Interviewer: The starting design is a nanobody against a radical SAM protein from Clostridiaceae.

Nanobody: QVKLEESGGGSVQAGGSLRLSCAASGHIPRIINWGWFRQVPGKEREGVARIRSDDGRTWYADSVRDRFTISQDNAKNTVYLQMNSLKLEDTAIYYCTLQFYEDSSGYSVSKVWGQGTQVTVSS

Target: MPCGINNLLIGGYNDSREEIERLCSWIAEIDKNIPLHLSRYYPTYKFNAPATAVESIIRAREIAKKYLNYVYIGNVSNIDNSTYCPRCNNILVERKGYATRVLVDSNKCPDCGETIKIII

The predicted pose of the binder on its target:
């Protein structure tokens, strides 16, 4: 997975649209190509908030993609975490479970020529 | 050799609809995705829509979202683009593209493009 910022989403705590947009706007002012990881919270012995709804995390990713070029979801099984071209949405790296398949052989999208600014 | 052929282009008045088709022929072991691109002569080719073969997830450029619909028919090795509420700025040559695995190993990937079909929108 690309190195970047990790944000643990806890339902009712930091997962509002306004909170996500504020975080993503701040990151985007630095660099839109910084990878953002949105991680699902699960209850632990010491911290007993409900697990974050998967739909809420998916919504957060869609909000974040309006600001940032590379957004991933952590701690959710069976989620699509492939890397897509930010300009034309061509799949660049397929990620299924633990398997990773790099579908490009350069730092440019083969469909549109967009420079891929992350390490893949 | 895998070949793509677009059809369904033509002239239509603004506000009208067209449906593009793109059929693949040849040996295609496993499709990864289909895409539609468009190009106005003298400008860069731009992405319009994509569909993932395995789960049917779609993507659309903002300029066509809610007006265009991409769909696939895996039994016919065919992708479609339904274009509704057409605008003057949709006038372009439309190309389909197909990305697929070349063999059963799943590690060798190939991409092909069609020759294009003209869409002309008039007022």
């Amino acid at each position: 997975m690309p190195c970047g910022i990790n944000n643990l989403l806890i339902g009712g705590y930091n997962d509002s649209r306004e909170e996500i947009e504020r975080l993503c706007s701040w990151i985007a002012e630095i660099d839109k190509n910084i990878p953002l990881h949105l991680s699902r919270y699960y209850p632990t012995y010491k911290f007993n908030a409900p697990a974050t709804a998967v739909e809420s995390i998916i919504r957060a990713r869609e909000i974040a993609k309006k600001y940032l070029n590379y957004v991933y979801i952590g701690n959710v099984s069976n989620i699509d975490n492939s890397t897509y071209c930010p300009r034309c949405n061509n799949i660049l790296v397929e990620r299924k479970g633990y398997a990773t398949r790099v579908l490009v052989d350069s730092n440019k999208c083969p469909d549109c020529g967009e420079t891929i600014k992350i390490i893949i | 050799q895998v070949k793509l052929e677009e059809s369904g282009g033509g002239s239509v008045q603004a506000g009208g609809s067209l449906r593009l088709s793109c059929a693949a022929s040849g040996h295609i072991p496993r499709i990864i995705n289909w895409g539609w691109f468009r190009q106005v002569p003298g400008k860069e080719r731009e992405g319009v829509a994509r569909i993932r073969s395995d789960d049917g997830r779609t993507w659309y450029a903002d300029s066509v979202r809610d007006r265009f619909t991409i769909s696939q028919d895996n039994a016919k090795n065919t992708v479609y683009l339904q274009m509704n509420s057409l605008k003057l700025e949709d006038t372009a040559i439309y190309y389909c593209t197909l990305q697929f695995y070349e063999d059963s190993s799943g590690y060798s990937v190939s991409k092909v493009w069609g020759q294009g079909t003209q869409v002309t929108v008039s007022s």

With each chain numbered sequentially, how does the nanobody sit?

Designer: Its CDR2 places Arg50 and Trp59 against the target loop around Cys88 and Asn89, while Arg52 and Arg57 pair with target Asp80. In CDR3, Tyr101 reaches target Glu94 and Arg101, and Lys111 pairs with target Asp111. Framework Glu44 pairs with target Arg87. All structures and binding effects here are computed, not measured, and may be mistaken.

Interviewer: With that nanobody as the reference, what do p.Arg57Glu and p.Gln99Leu do?

Designer: The pair is computed to be unfavorable, with no reliable pose. Glutamate could relieve repulsion from target Arg61, but puts an acid where Arg57 pairs with target Asp80. Gln99, in CDR3, has only faint contacts to lose.

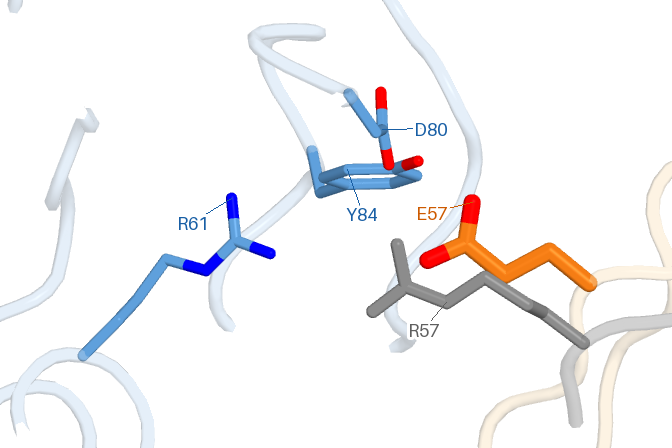
Mutation p.Arg57Glu with target Arg61, Asp80 and Tyr84; close-ups show old side chains gray, new ones orange and target residues blue. The close-ups each come from a single predicted structure, whose polar contacts are dashed; some don't hold up in repeat predictions, and the text doesn't count them.

Interviewer: What about p.Trp59Tyr with p.Tyr101Leu?

Designer: This trial is computed to be unfavorable, and its placement is uncertain. It shrinks the ring lying on target Cys88 and Asn89 and removes the side chain that hydrogen-bonds to target Glu94 and Arg101.

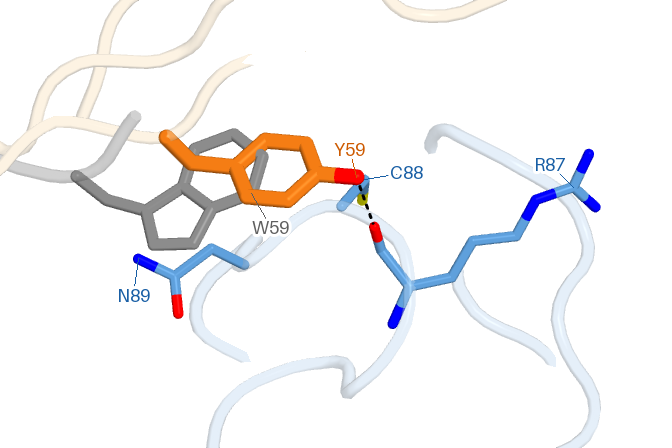
Mutation p.Trp59Tyr with target Arg87, Cys88 and Asn89.

Interviewer: And p.Arg57His with p.Gly106Arg?

Designer: The computed effect is unfavorable. No dependable pose emerges, but mostly neutral histidine probably gives up the salt bridge to target Asp80, and the new CDR3 arginine may repel target Arg101.

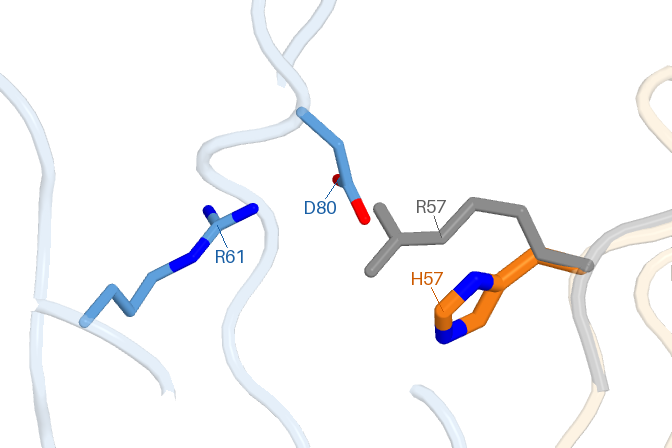
Mutation p.Arg57His, overlaid on the reference pose, with target Arg61 and Asp80.

Interviewer: How do p.Trp59Leu and p.Lys111Leu fare?

Designer: They are computed to be unfavorable, leaving the pose unresolved. Leucine offers neither tryptophan's broad face for the target's Cys88 loop nor lysine's charge for target Asp111.

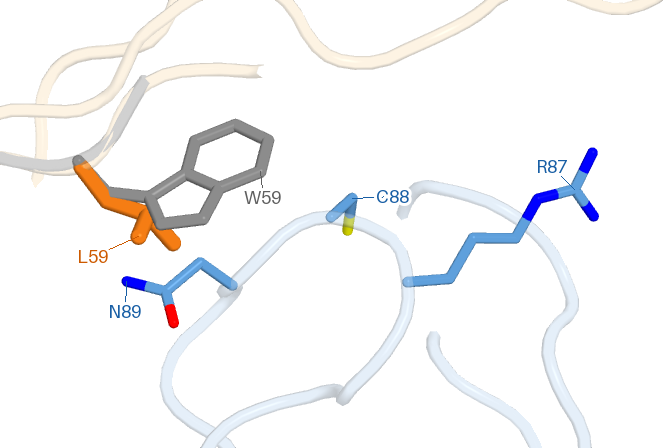
Mutation p.Trp59Leu, overlaid on the reference pose, with target Arg87, Cys88 and Asn89.

Interviewer: What of p.Gln99Glu and p.Lys111Arg?

Designer: That combination is computed to be unfavorable, without a trustworthy pose. Arginine keeps the charge facing target Asp111, so its different shape, or the added acid nearby, may be responsible.

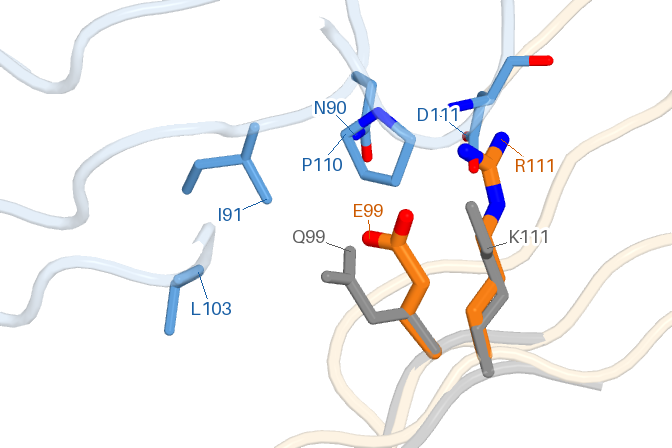
Mutations p.Lys111Arg and p.Gln99Glu, overlaid on the reference pose, with target Asn90, Ile91, Leu103, Pro110 and Asp111.

Interviewer: And p.Arg50Tyr with p.Tyr101Trp?

Designer: These are computed to be unfavorable, and their contacts are uncertain. Arg50 bonds to the backbone of target Cys88 and forms a salt bridge with target Asp111, which tyrosine cannot reproduce. Tryptophan also lacks Tyr101's hydroxyl.

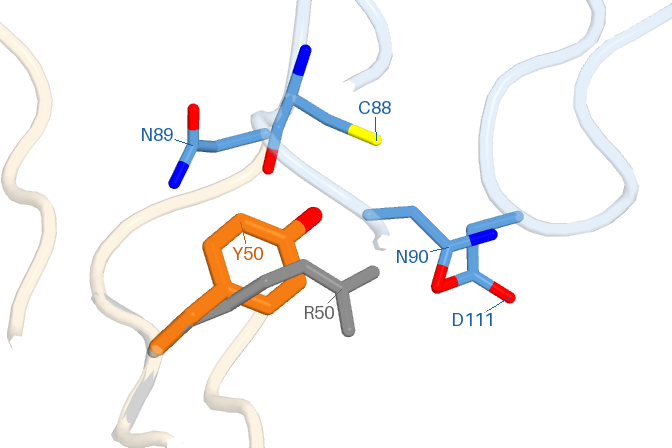
Mutation p.Arg50Tyr, overlaid on the reference pose, with target Cys88, Asn89, Asn90 and Asp111.

Interviewer: What happens with p.Arg30Phe and p.Tyr101Leu?

Designer: The result is computed to be unfavorable, with no settled pose. Removing CDR1's positive charge near target Lys96 and Arg101 might ease repulsion, but leucine cannot keep Tyr101's hydrogen bonds.

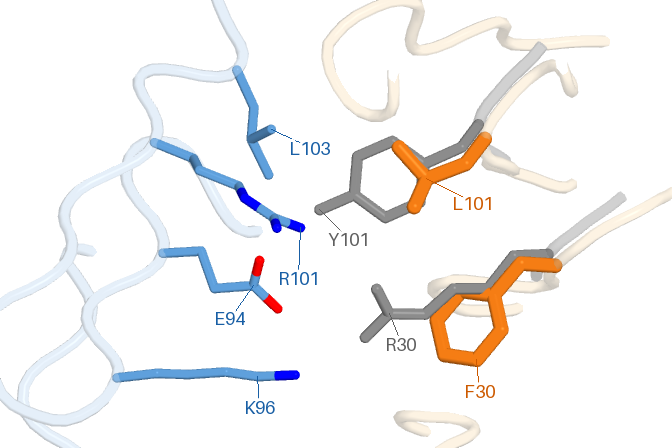
Mutations p.Tyr101Leu and p.Arg30Phe, overlaid on the reference pose, with target Glu94, Lys96, Arg101 and Leu103.

Interviewer: How about p.Asn33Tyr and p.Val109Ile?

Designer: Together they are computed to be unfavorable. Asn33 in CDR1 grazes target Asn90 and Ile91, and Val109 in CDR3 brushes target Leu103. Larger side chains may crowd these spots, though no reliable pose shows it.

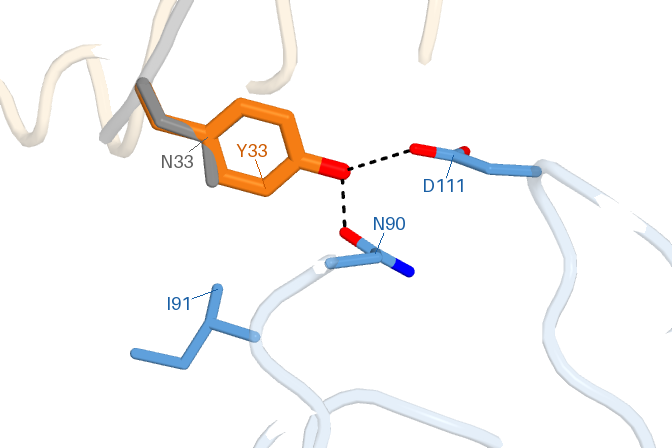
Mutation p.Asn33Tyr with target Asn90, Ile91 and Asp111.

Interviewer: And p.Ile32Leu with p.Asp55Asn?

Designer: This pair is computed to be favorable and makes the new reference. Leu32 in CDR1 rests against target Ile91, which isoleucine only skims. Asn55 in CDR2 gains a hydrogen bond to target Asp80, plausibly because an amide suits that acid better than another acid does. Elsewhere, Arg30 gains a salt bridge to target Glu94, and Arg52 a hydrogen bond to target Ser82.

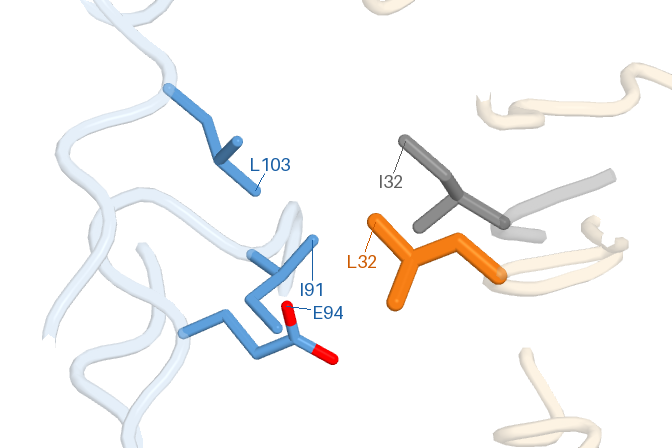
Mutation p.Ile32Leu with target Ile91, Glu94 and Leu103.

Interviewer: What do p.Asn55Asp and p.Arg57Ser do?

Designer: They are computed to be roughly neutral, so the reference stays. Position 55 trades its bond to target Asp80 for a salt bridge with target Lys96. Serine loses Arg57's bridges to target Glu62 and Asp80, but also its repulsion from target Arg61 and Lys65. These changes may cancel.

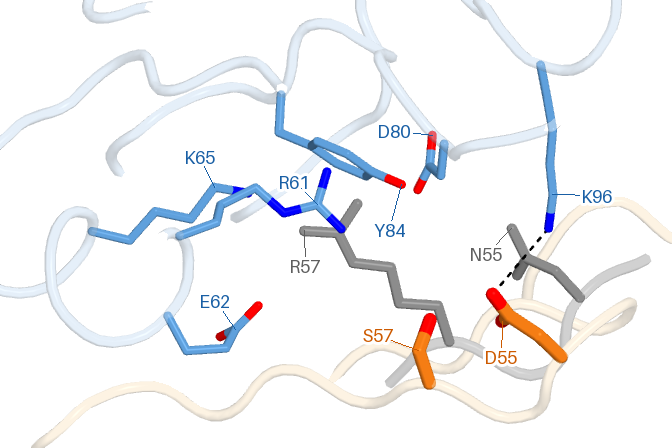
Mutations p.Arg57Ser and p.Asn55Asp with target Arg61, Glu62, Lys65, Asp80, Tyr84 and Lys96.

Interviewer: What about p.Tyr101Gly and p.Lys111Ser?

Designer: The computed effect is strongly unfavorable, and the pose becomes uncertain. Glycine removes the ring and hydroxyl meeting target Glu94, while short, neutral serine is unlikely to replace lysine's bonds to target Asn90 and Asp111.

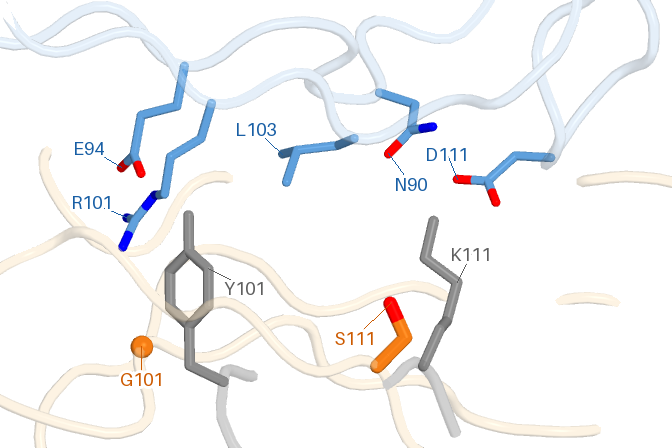
Mutations p.Tyr101Gly and p.Lys111Ser with target Asn90, Glu94, Arg101, Leu103 and Asp111.

Interviewer: And p.Trp59Thr with p.Ser105Glu?

Designer: This trial is computed to be strongly unfavorable, with no clear placement. Threonine is probably too small to cover target Cys88 and Asn89. Any attraction between the new CDR3 glutamate and target Arg101 appears not to compensate.

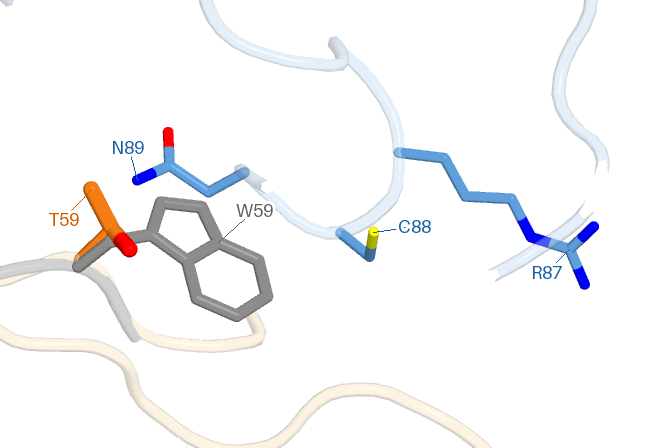
Mutation p.Trp59Thr, overlaid on the reference pose, with target Arg87, Cys88 and Asn89.

Interviewer: How do p.Tyr107His and p.Ser110Asn fare?

Designer: The pair is computed to be favorable, and both CDR3 mutations join the reference. His107 makes a backbone hydrogen bond with target Arg101, which tyrosine merely brushes. Position 110 has no stable contact before or after, so contacts leave its role unexplained.

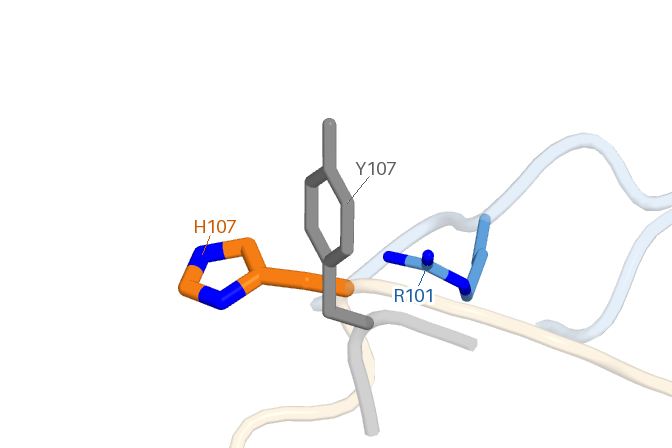
Mutation p.Tyr107His with target Arg101.

Interviewer: What of p.Gln99Lys, p.Ser104Trp and p.Lys111Ser?

Designer: Together they are computed to be favorable, and all carry forward. Ser111 gives up the salt bridge to target Asp111, but Lys99 forms one and lies against target Asn90, where glutamine hardly engages. That handover may explain why serine is tolerated here. Position 104 makes no lasting contact either way.

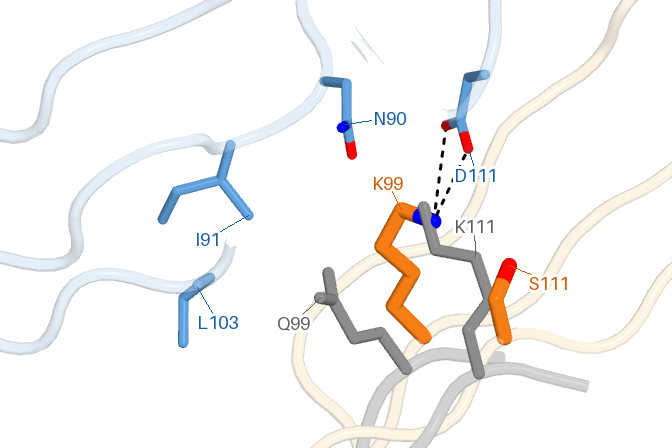
Mutations p.Gln99Lys and p.Lys111Ser with target Asn90, Ile91, Leu103 and Asp111.

Interviewer: And p.Asn33Lys with p.Arg52His?

Designer: These are computed to be strongly unfavorable, without a dependable pose. Arg52 bridges target Asp80 and Glu94 and hydrogen-bonds to target Ser82 and Tyr84. Histidine likely lacks the reach and charge for that network, and lysine may fit poorly beside target Ile91.

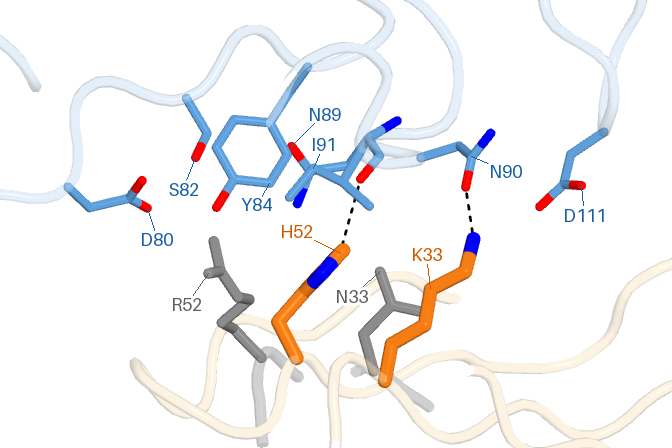
Mutations p.Arg52His and p.Asn33Lys with target Asp80, Ser82, Tyr84, Asn89, Asn90, Ile91 and Asp111.

Interviewer: What happens with p.Pro29Tyr and p.Asn33Thr?

Designer: The computed effect is favorable, and the reference takes both CDR1 mutations. Thr33 settles against target Ile91, perhaps because its methyl group suits that hydrophobic side chain better than asparagine's amide. Leu32 also gains packing against target Glu94. Position 29 has no persistent contact in either design.

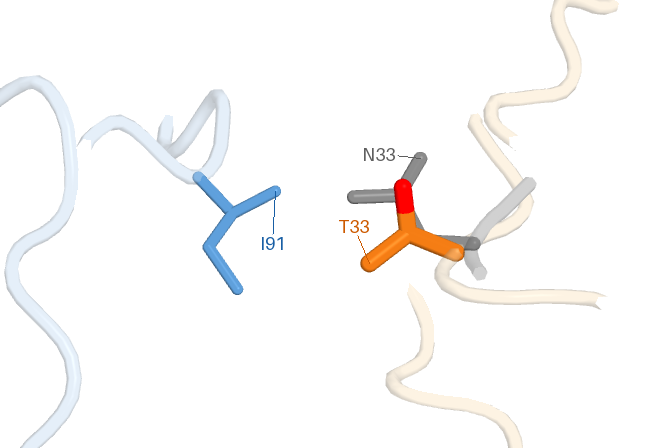
Mutation p.Asn33Thr with target Ile91.

Interviewer: How about p.Arg50Asn and p.Tyr101Leu?

Designer: They are computed to be unfavorable. Asn50 keeps the hydrogen bonds to the backbone of target Cys88 and Asn89 but loses the bridge to target Asp111. Leu101 leans on target Arg101 instead of bonding to target Glu94, and the nanobody's Leu32 loses its packing.

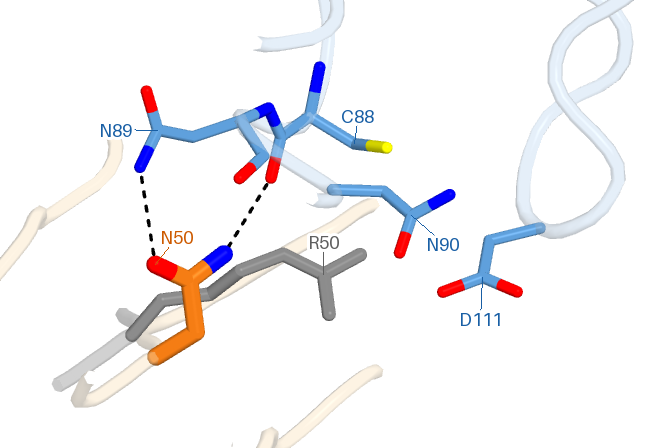
Mutation p.Arg50Asn with target Cys88, Asn89, Asn90 and Asp111.

Interviewer: Which design is best overall?

Designer: The one carrying p.Pro29Tyr, p.Ile32Leu, p.Asn33Thr, p.Asp55Asn, p.Gln99Lys, p.Ser104Trp, p.Tyr107His, p.Ser110Asn and p.Lys111Ser. It is computed to be far more favorable than the start, with a confidently predicted interface.

Its sequence: QVKLEESGGGSVQAGGSLRLSCAASGHIYRILTWGWFRQVPGKEREGVARIRSDNGRTWYADSVRDRFTISQDNAKNTVYLQMNSLKLEDTAIYYCTLKFYEDWSGHSVNSVWGQGTQVTVSS

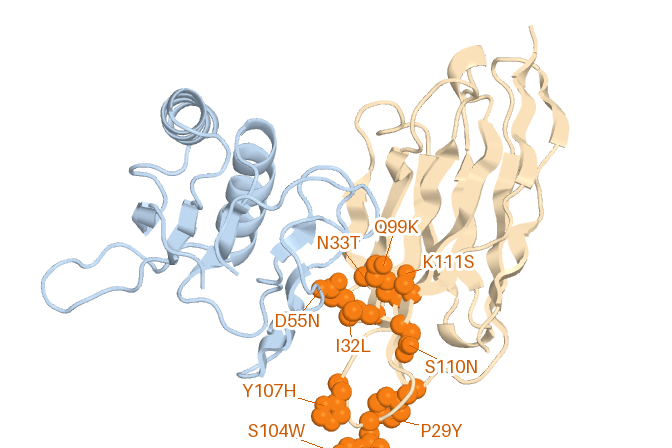
The final complex, with the target pale blue, the nanobody pale orange and side chains that differ from the start as orange spheres.

Interviewer: What does this target want from a binder?

Designer: The predictions favor long, positive side chains facing its acids: Arg52 for target Asp80 and Glu94, and Arg50 plus a lysine at 99 or 111 for target Asp111. They also favor Trp59's broad ring on the target's Cys88 loop, Tyr101's hydroxyl at target Glu94, and modestly sized Leu32 and Thr33 against target Ile91.

Because the mutations come in groups, each residue's share is an inference. Still, the predictions argue against shrinking Trp59, replacing Arg50, Arg52 or Tyr101, putting a large side chain at 33, or removing Lys111 without supplying another positive partner for target Asp111.